User: The target is a bacterial muconolactone isomerase domain-containing protein.

Target sequence: MPKTNGILTILSRKPSVNAEQIMKVMPAEIRATVKLYLEGKIQQWFMQADGGGVIFILNCKEVEEARGIIEGLPFSTESLVDEQYIPIGPLLPLGILLDDKKPE

Starting nanobody, numbered sequentially: QVQLQESGGGLVQAGGSLRLSCAASGNIVIIILMGWYRQAPGKERELVASIFDDGETNYADSVKGRFTISRDNAKNTVYLQMNSLKPEDTAVYYCAAIVIPEDLEEYQLWAFEFYWGQGTQVTVSS

In silico complex, binder last:
Amino acid sequence: MPKTNGILTILSRKPSVNAEQIMKVMPAEIRATVKLYLEGKIQQWFMQADGGGVIFILNCKEVEEARGIIEGLPFSTESLVDEQYIPIGPLLPLGILLDDKKPE
Amino acid sequence: QVQLQESGGGLVQAGGSLRLSCAASGNIVIIILMGWYRQAPGKERELVASIFDDGETNYADSVKGRFTISRDNAKNTVYLQMNSLKPEDTAVYYCAAIVIPEDLEEYQLWAFEFYWGQGTQVTVSS
Repeated sequence: MPKTNGILTILSRKPSVNAEQIMKVMPAEIRATVKLYLEGKIQQWFMQADGGGVIFILNCKEVEEARGIIEGLPFSTESLVDEQYIPIGPLLPLGILLDDKKPE
Repeated sequence: QVQLQESGGGLVQAGGSLRLSCAASGNIVIIILMGWYRQAPGKERELVASIFDDGETNYADSVKGRFTISRDNAKNTVYLQMNSLKPEDTAVYYCAAIVIPEDLEEYQLWAFEFYWGQGTQVTVSS
């Protein structure tokens, strides 16, 4: 049974949403996400390189917990983004490399 | 480009006080969060205190009641008043800020930047 280390969460700007709508809400969104980071709920976050959204790694084991957190954020409450939730865990094949002298 | 400039560190006797300052300059629309982290030799860097643009503050338990963070938005400056200093407070203190920069491109959905200062030494002798 794979171990879940977190929930990778992808927030993507909806196609109908323009930059002005995003920028109006962005200070509140950043404030809220920084507070989550300081509370230990966000492990890492990244901006999508094309500017289409943001990616979080949340310190949750269940998608429902991650959804509860994200749906409370300003971008979600303003319906500006689509959300994807992907449980993530360690790269299991690399665990073999931690055992010295194991044959192929 | 944003720069953070710390000042106010030094040597002080236990029970004494110091006031740290950190001024931010550069292409800034708003500074969402300013704060202080510290790192003692052989220890991990830890949050000391932070203050949001809405005035909300956060303090490490070890400094509550002794340290006070404040900010002057007109000067883009944060202050840390450190009272009742203990030898355990000896560390390099780093200013940190989360900034929304000027002149965002339309495709830059979450355009904010995180900055550290170079650090200022605080030494509390017994």

Reply: All structures and binding effects here are model predictions, so experiments might show something different.

User: What does F52D/D53Y/I100L/L104T do to the starting binder? F52 rests against target R31, V34, K35 and L38, and D53 forms a salt bridge with R31. I100 touches target M26, P27 and I30, and L104 touches M23.

Reply: It is expected to hurt, so the start remains the working design. No reliable pose emerges. Losing both an aromatic contact and a salt bridge on one helix may be responsible.

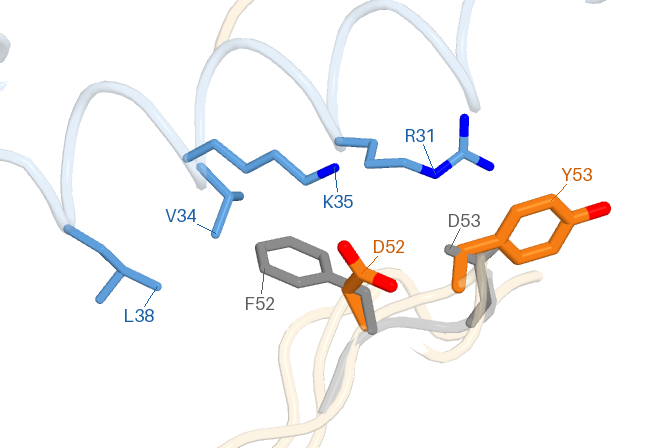
F52D and D53Y, overlaid on the earlier pose near target R31, V34, K35 and L38, with old side chains gray, new ones orange and target residues blue. Throughout, dashed lines are the polar contacts of just the one model drawn; the text goes by what most predictions agree on, which may be fewer bonds.

User: And L33E/I100N/L109F? L33 grazes target V34 and L38, I100 covers target M26, P27 and I30, and L109 meets target R13 and I22.

Reply: A predicted loss, with the binder's placement uncertain. Glutamate and asparagine probably suit these largely nonpolar surfaces poorly.

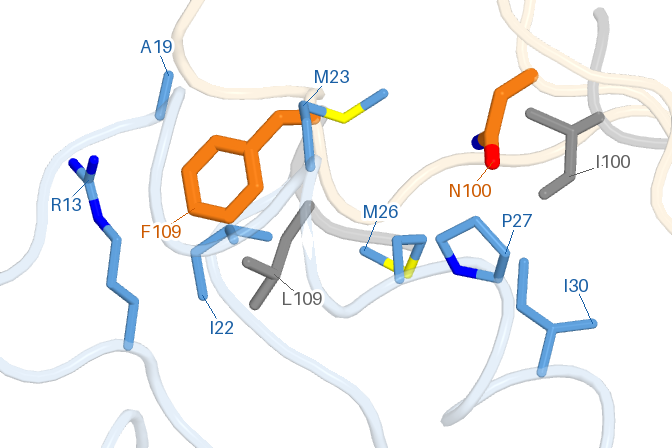
L109F and I100N near target R13, I22, M26, P27 and I30.

User: What about I32W/D53E/N58D/I98V? I32 lies against target P27, I30 and R31, and D53 pairs with R31. N58 brushes target L38, while I98 touches V34.

Reply: This variant is expected to hurt and has no dependable pose. Tryptophan may crowd the helix, but any of the mutations could contribute.

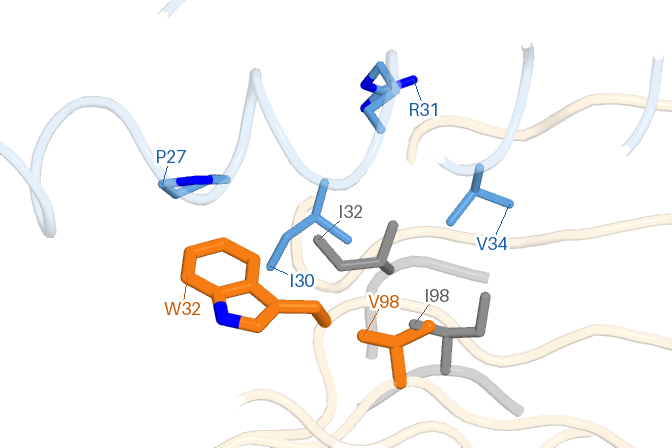
I32W and I98V beside target P27, I30, R31 and V34.

User: How does D54S/N58D fare? D54 makes salt bridges to target R31 and K35, whereas N58 only skims L38.

Reply: The prediction is a loss, without a trustworthy structure. Serine cannot replace those charge pairs, and D58 might be repelled by nearby target E39.

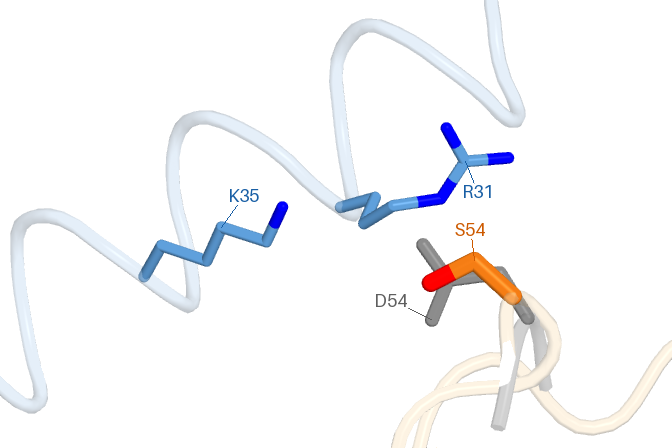
D54S beside target R31 and K35.

User: And D53Y/L109V? D53 pairs with target R31, and L109 leans on R13 and I22.

Reply: It is expected to hurt, and the pose is unresolved, so the start still stands. Tyrosine gives up a negative charge, and valine may reach less far than leucine.

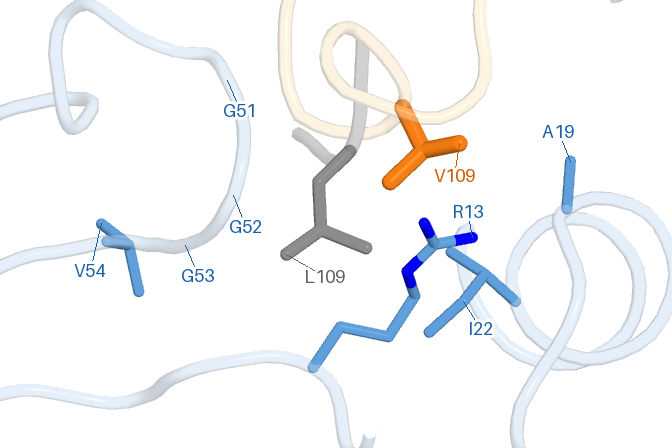
L109V near target R13, I22 and G51 to V54.

User: What happens with N58R/W110N? N58 lightly contacts target L38, and W110 sits against G53, V54, F75 and V81.

Reply: A predicted gain makes this the working design. R58 lies along target L38, while N110 hydrogen-bonds to target T33 and touches V54. Binder L109 now reaches target F75. Removing the bulky tryptophan may let CDR3, the third binding loop, settle better, though arginine could also explain the gain.

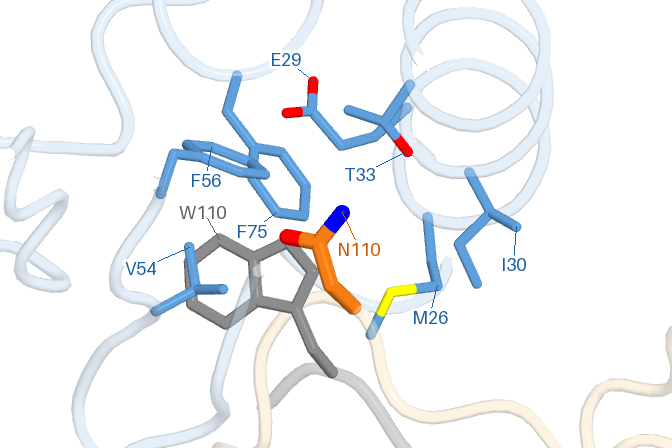
W110N among target I30, T33, V54 and F75.

User: How about V29K/L104A/E106P? V29 has no lasting contact, L104 touches target M23, and E106 touches A19.

Reply: The predicted effect is about neutral, so the working design stays. K29 picks up target M23 as A104 lets go, and P106 skims A19, I22 and M23. Binder R58 trades target L38 for a salt bridge with E39. These exchanges may cancel out.

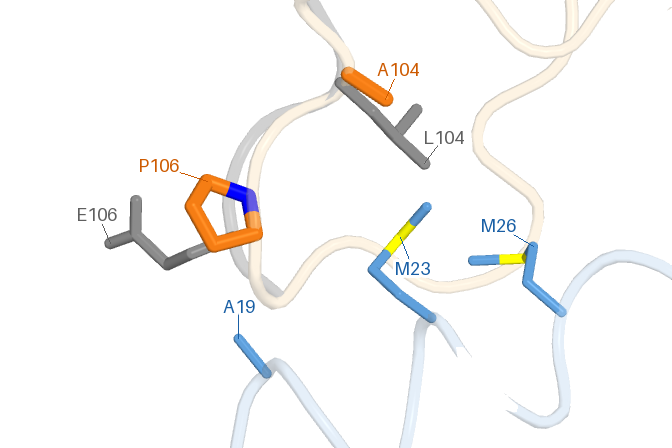
E106P and L104A near target A19, M23 and M26.

User: And L33F/Y107G/L109I? L33 grazes target V34, Y107 rests on R13 and A19, and L109 contacts I22, G53 and F75.

Reply: This is expected to help, and all three mutations carry forward. G107 hydrogen-bonds through its backbone to target R13. I109 makes a backbone-to-backbone hydrogen bond with target G51 and nestles against G52, G53 and F75. F33 only brushes target V34 and L38, while binder R58 leaves L38 for K35 and a salt bridge with E39. Glycine's flexibility may let the loop backbone approach more closely.

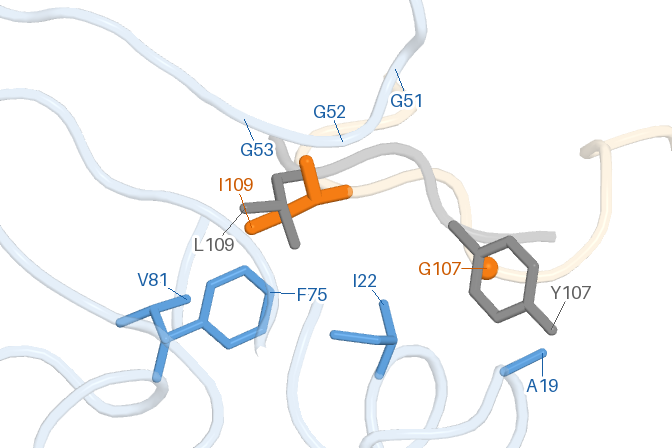
L109I and Y107G near target A19, I22, G51 to G53 and F75.

User: What does D54S/G107E/N110V do? D54 bridges target R31 and K35, G107's backbone bonds to R13, and N110 touches V54.

Reply: It brings a large predicted loss and is set aside. No credible pose appears. Serine again removes the charge pairs, and glutamate may disturb a loop shape that glycine allows.

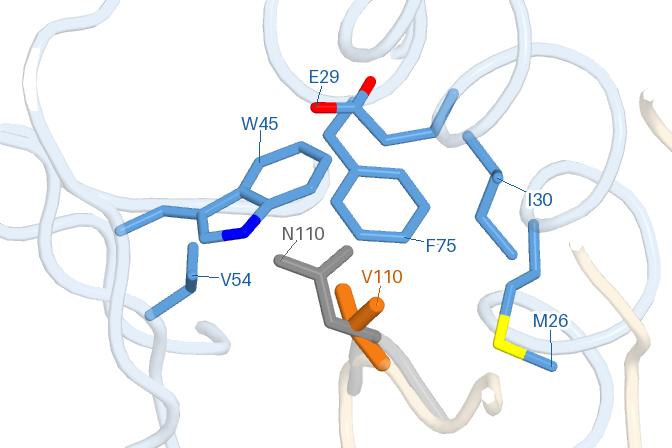
N110V among target M26, I30, W45, V54 and F75.

User: And V29K/E106P/Q108K/F112G? V29 lacks a stable contact, and E106 touches target A19. Q108 skims target I22, M26, M47 and G51, while F112 lies on I30 and W45.

Reply: A gain is predicted, and this becomes the working design. K108 settles against target G51, while K29, P106 and G112 make only light contacts. Binder F33, L104 and N110 gain target V34, M26 and M47 respectively, though binder I100 loses M26. V29K and E106P appeared in the neutral variant, so Q108K or F112G may matter more, but the background differs too.

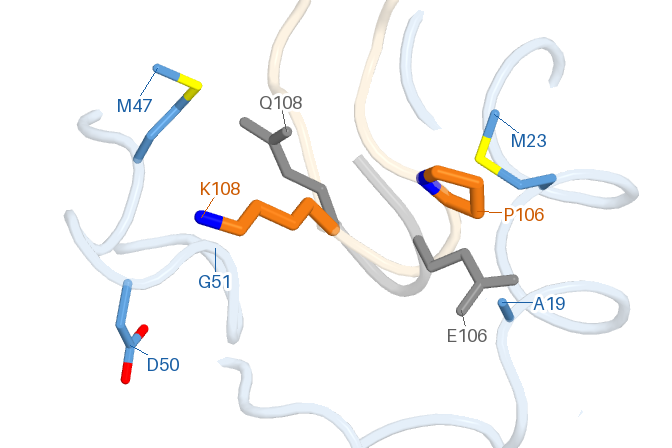
Q108K and E106P near target A19, M23, M47 and G51.

User: What about F33Y/S50T/D53E? F33 contacts target V34 and L38, S50 grazes L38, and D53 both lies against R31 and pairs with it.

Reply: These modest substitutions are expected to hurt badly. Y33 keeps target V34, but Y33, T50 and binder L47 all lose L38. E53 retains the salt bridge without the close packing. Charge alone seems insufficient when the surrounding fit loosens.

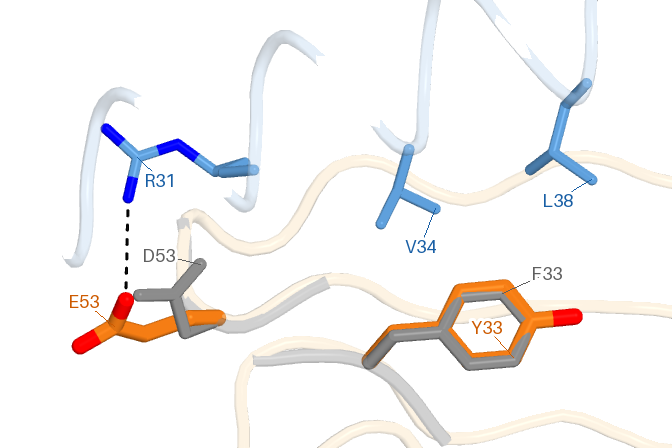
F33Y and D53E beside target R31, V34 and L38.

User: How does I30F/D53L/G107V/N110D fare? Binder I30 touches target P27, D53 pairs with R31, G107 bonds to R13, and N110 now contacts M26 and M47.

Reply: The predicted loss is large, with no reliable placement. Leucine removes a salt bridge, valine may strain the loop, and aspartate could put a charge among methionines.

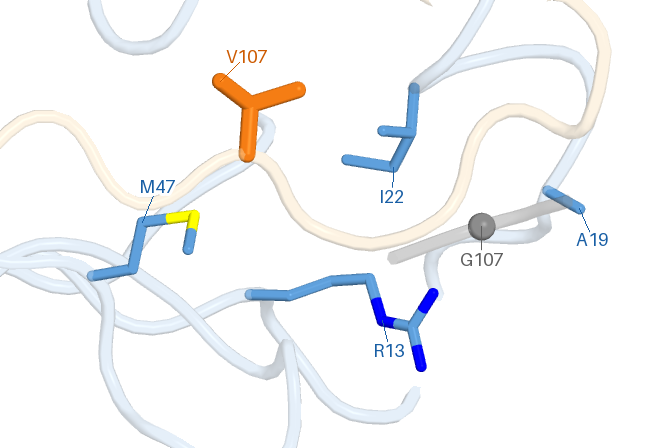
G107V, overlaid on the earlier pose near target R13, A19, I22 and M47.

User: And I32L/G107L/I109P? I32 touches target P27, I30 and R31, and G107 bonds to R13. I109 contacts target R13, I22, G52, G53 and F75, with a backbone bond to G51.

Reply: It is expected to hurt greatly. L32 loses target R31, L107 touches G53 instead of bonding to R13, and P109 merely brushes M47. Proline has no backbone NH to donate and restricts loop shape, which may help explain why both hydrogen bonds vanish.

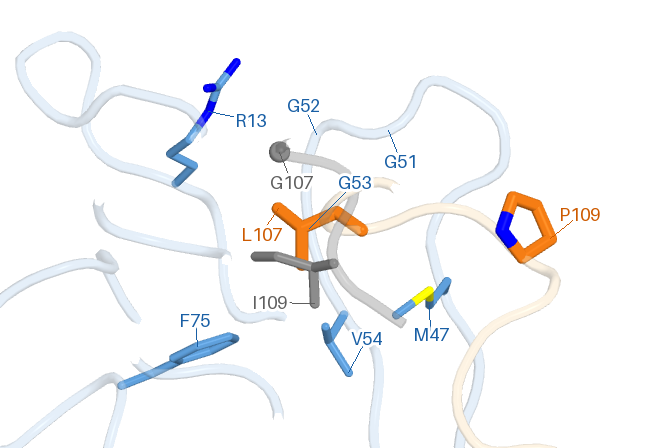
I109P and G107L near target R13, G51 to G53 and F75, with the old binder overlaid on the new pose.

User: What happens with K29V/R58E? K29 grazes target M23, while R58 lies along K35 and forms a salt bridge with E39.

Reply: Another large predicted loss leaves the working design unchanged. Neither new residue holds a contact, and CDR3 contacts shift, including a new backbone bond from binder A111 to target W45. Charge reversal near target E39 is the likelier cause, since K29 touched so little.

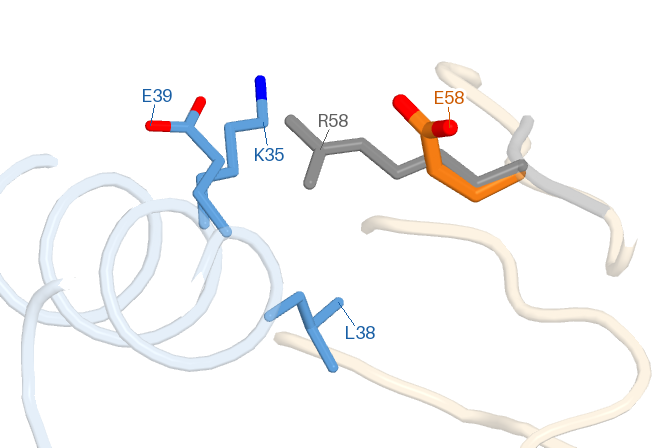
R58E near target K35, L38 and E39.

User: And E56D/L104A/E105D? E56 pairs with target K35, L104 touches M23 and M26, and E105 has no persistent contact.

Reply: This variant is expected to help and is kept. D56 preserves the salt bridge and also lies against target K35, perhaps because its shorter side chain fits more snugly. A104 only skims target M23, and D105 stays clear. Binder I100 regains target M26, and K108 and I109 reach M47, although F33 loses its packing and K108 leaves G51.

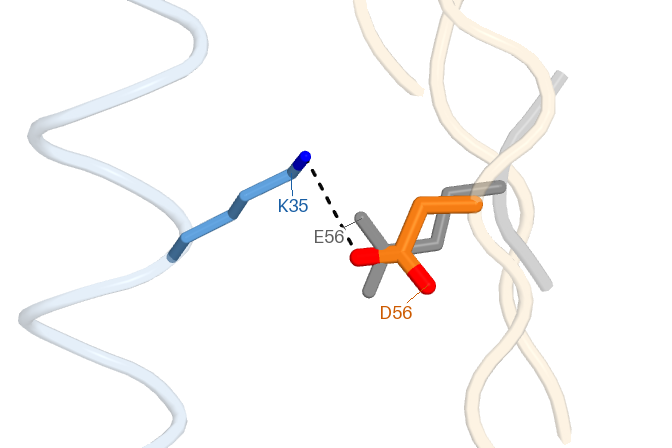
E56D beside target K35.

User: What about D54S/I98T/I100L? D54 bridges target R31 and K35, I98 touches V34, and I100 spans M26, P27 and I30.

Reply: A large loss is predicted, so the working design holds. S54 barely reaches target R31 and K35, T98 keeps V34, and L100 retains only I30. Lost salt bridges and thinner packing probably both count. Every variant containing D54S fares worse, though it never appears alone.

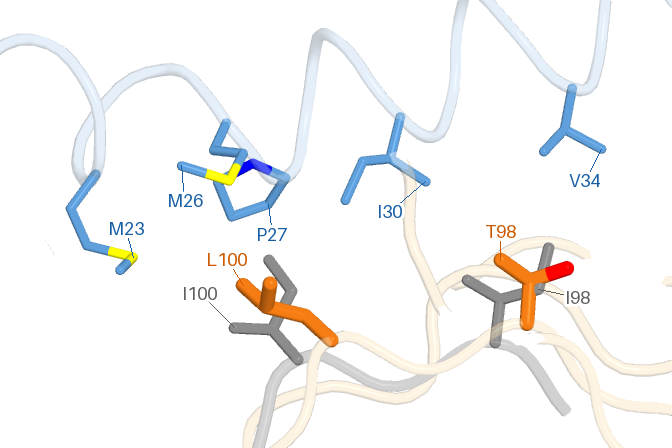
I100L and I98T near target M26, P27, I30 and V34.

User: Which design is best overall, and what does this target want?

Reply: The best combines N58R/W110N, L33F/Y107G/L109I, V29K/E106P/Q108K/F112G and E56D/L104A/E105D. It is predicted to bind far better than the start, with a confidently modelled interface.

Final sequence: QVQLQESGGGLVQAGGSLRLSCAASGNIKIIIFMGWYRQAPGKERELVASIFDDGDTRYADSVKGRFTISRDNAKNTVYLQMNSLKPEDTAVYYCAAIVIPEDADPGKINAGEFYWGQGTQVTVSS

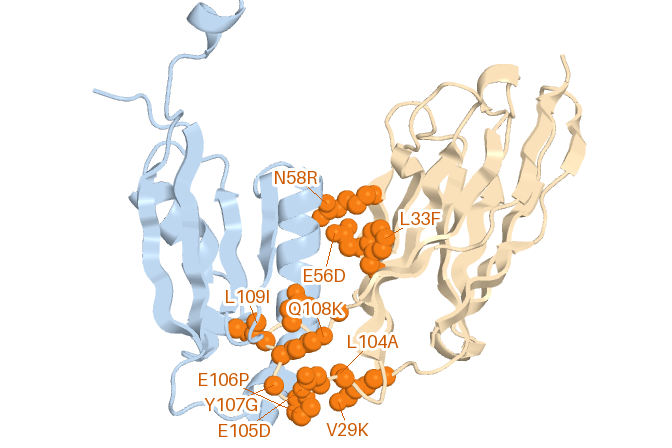
The final complex, with the target pale blue, the binder pale orange and side chains that differ from the start as orange spheres.

The predictions favor complementary charges along one target helix: aspartates at binder positions 53, 54 and 56 facing target R31 and K35, and arginine at 58 pairing with target E39. They also favor nonpolar cover, with binder F52 and L47 at target L38, I98 at V34, and isoleucines at 30, 32 and 100 around target M26 to R31.

In CDR3, they favor glycine at 107, asparagine at 110 and isoleucine at 109, which lies against target M47, G51 to G53 and F75 while its backbone bonds to G51. The original aromatics at binder 107, 110 and 112 appear dispensable.

Variants fare worse when they replace binder D53, D54, I32 or I100, put an acid at 58 or proline at 109, or restore a side chain at 107. Because mutations always come in groups, each of these preferences is an inference.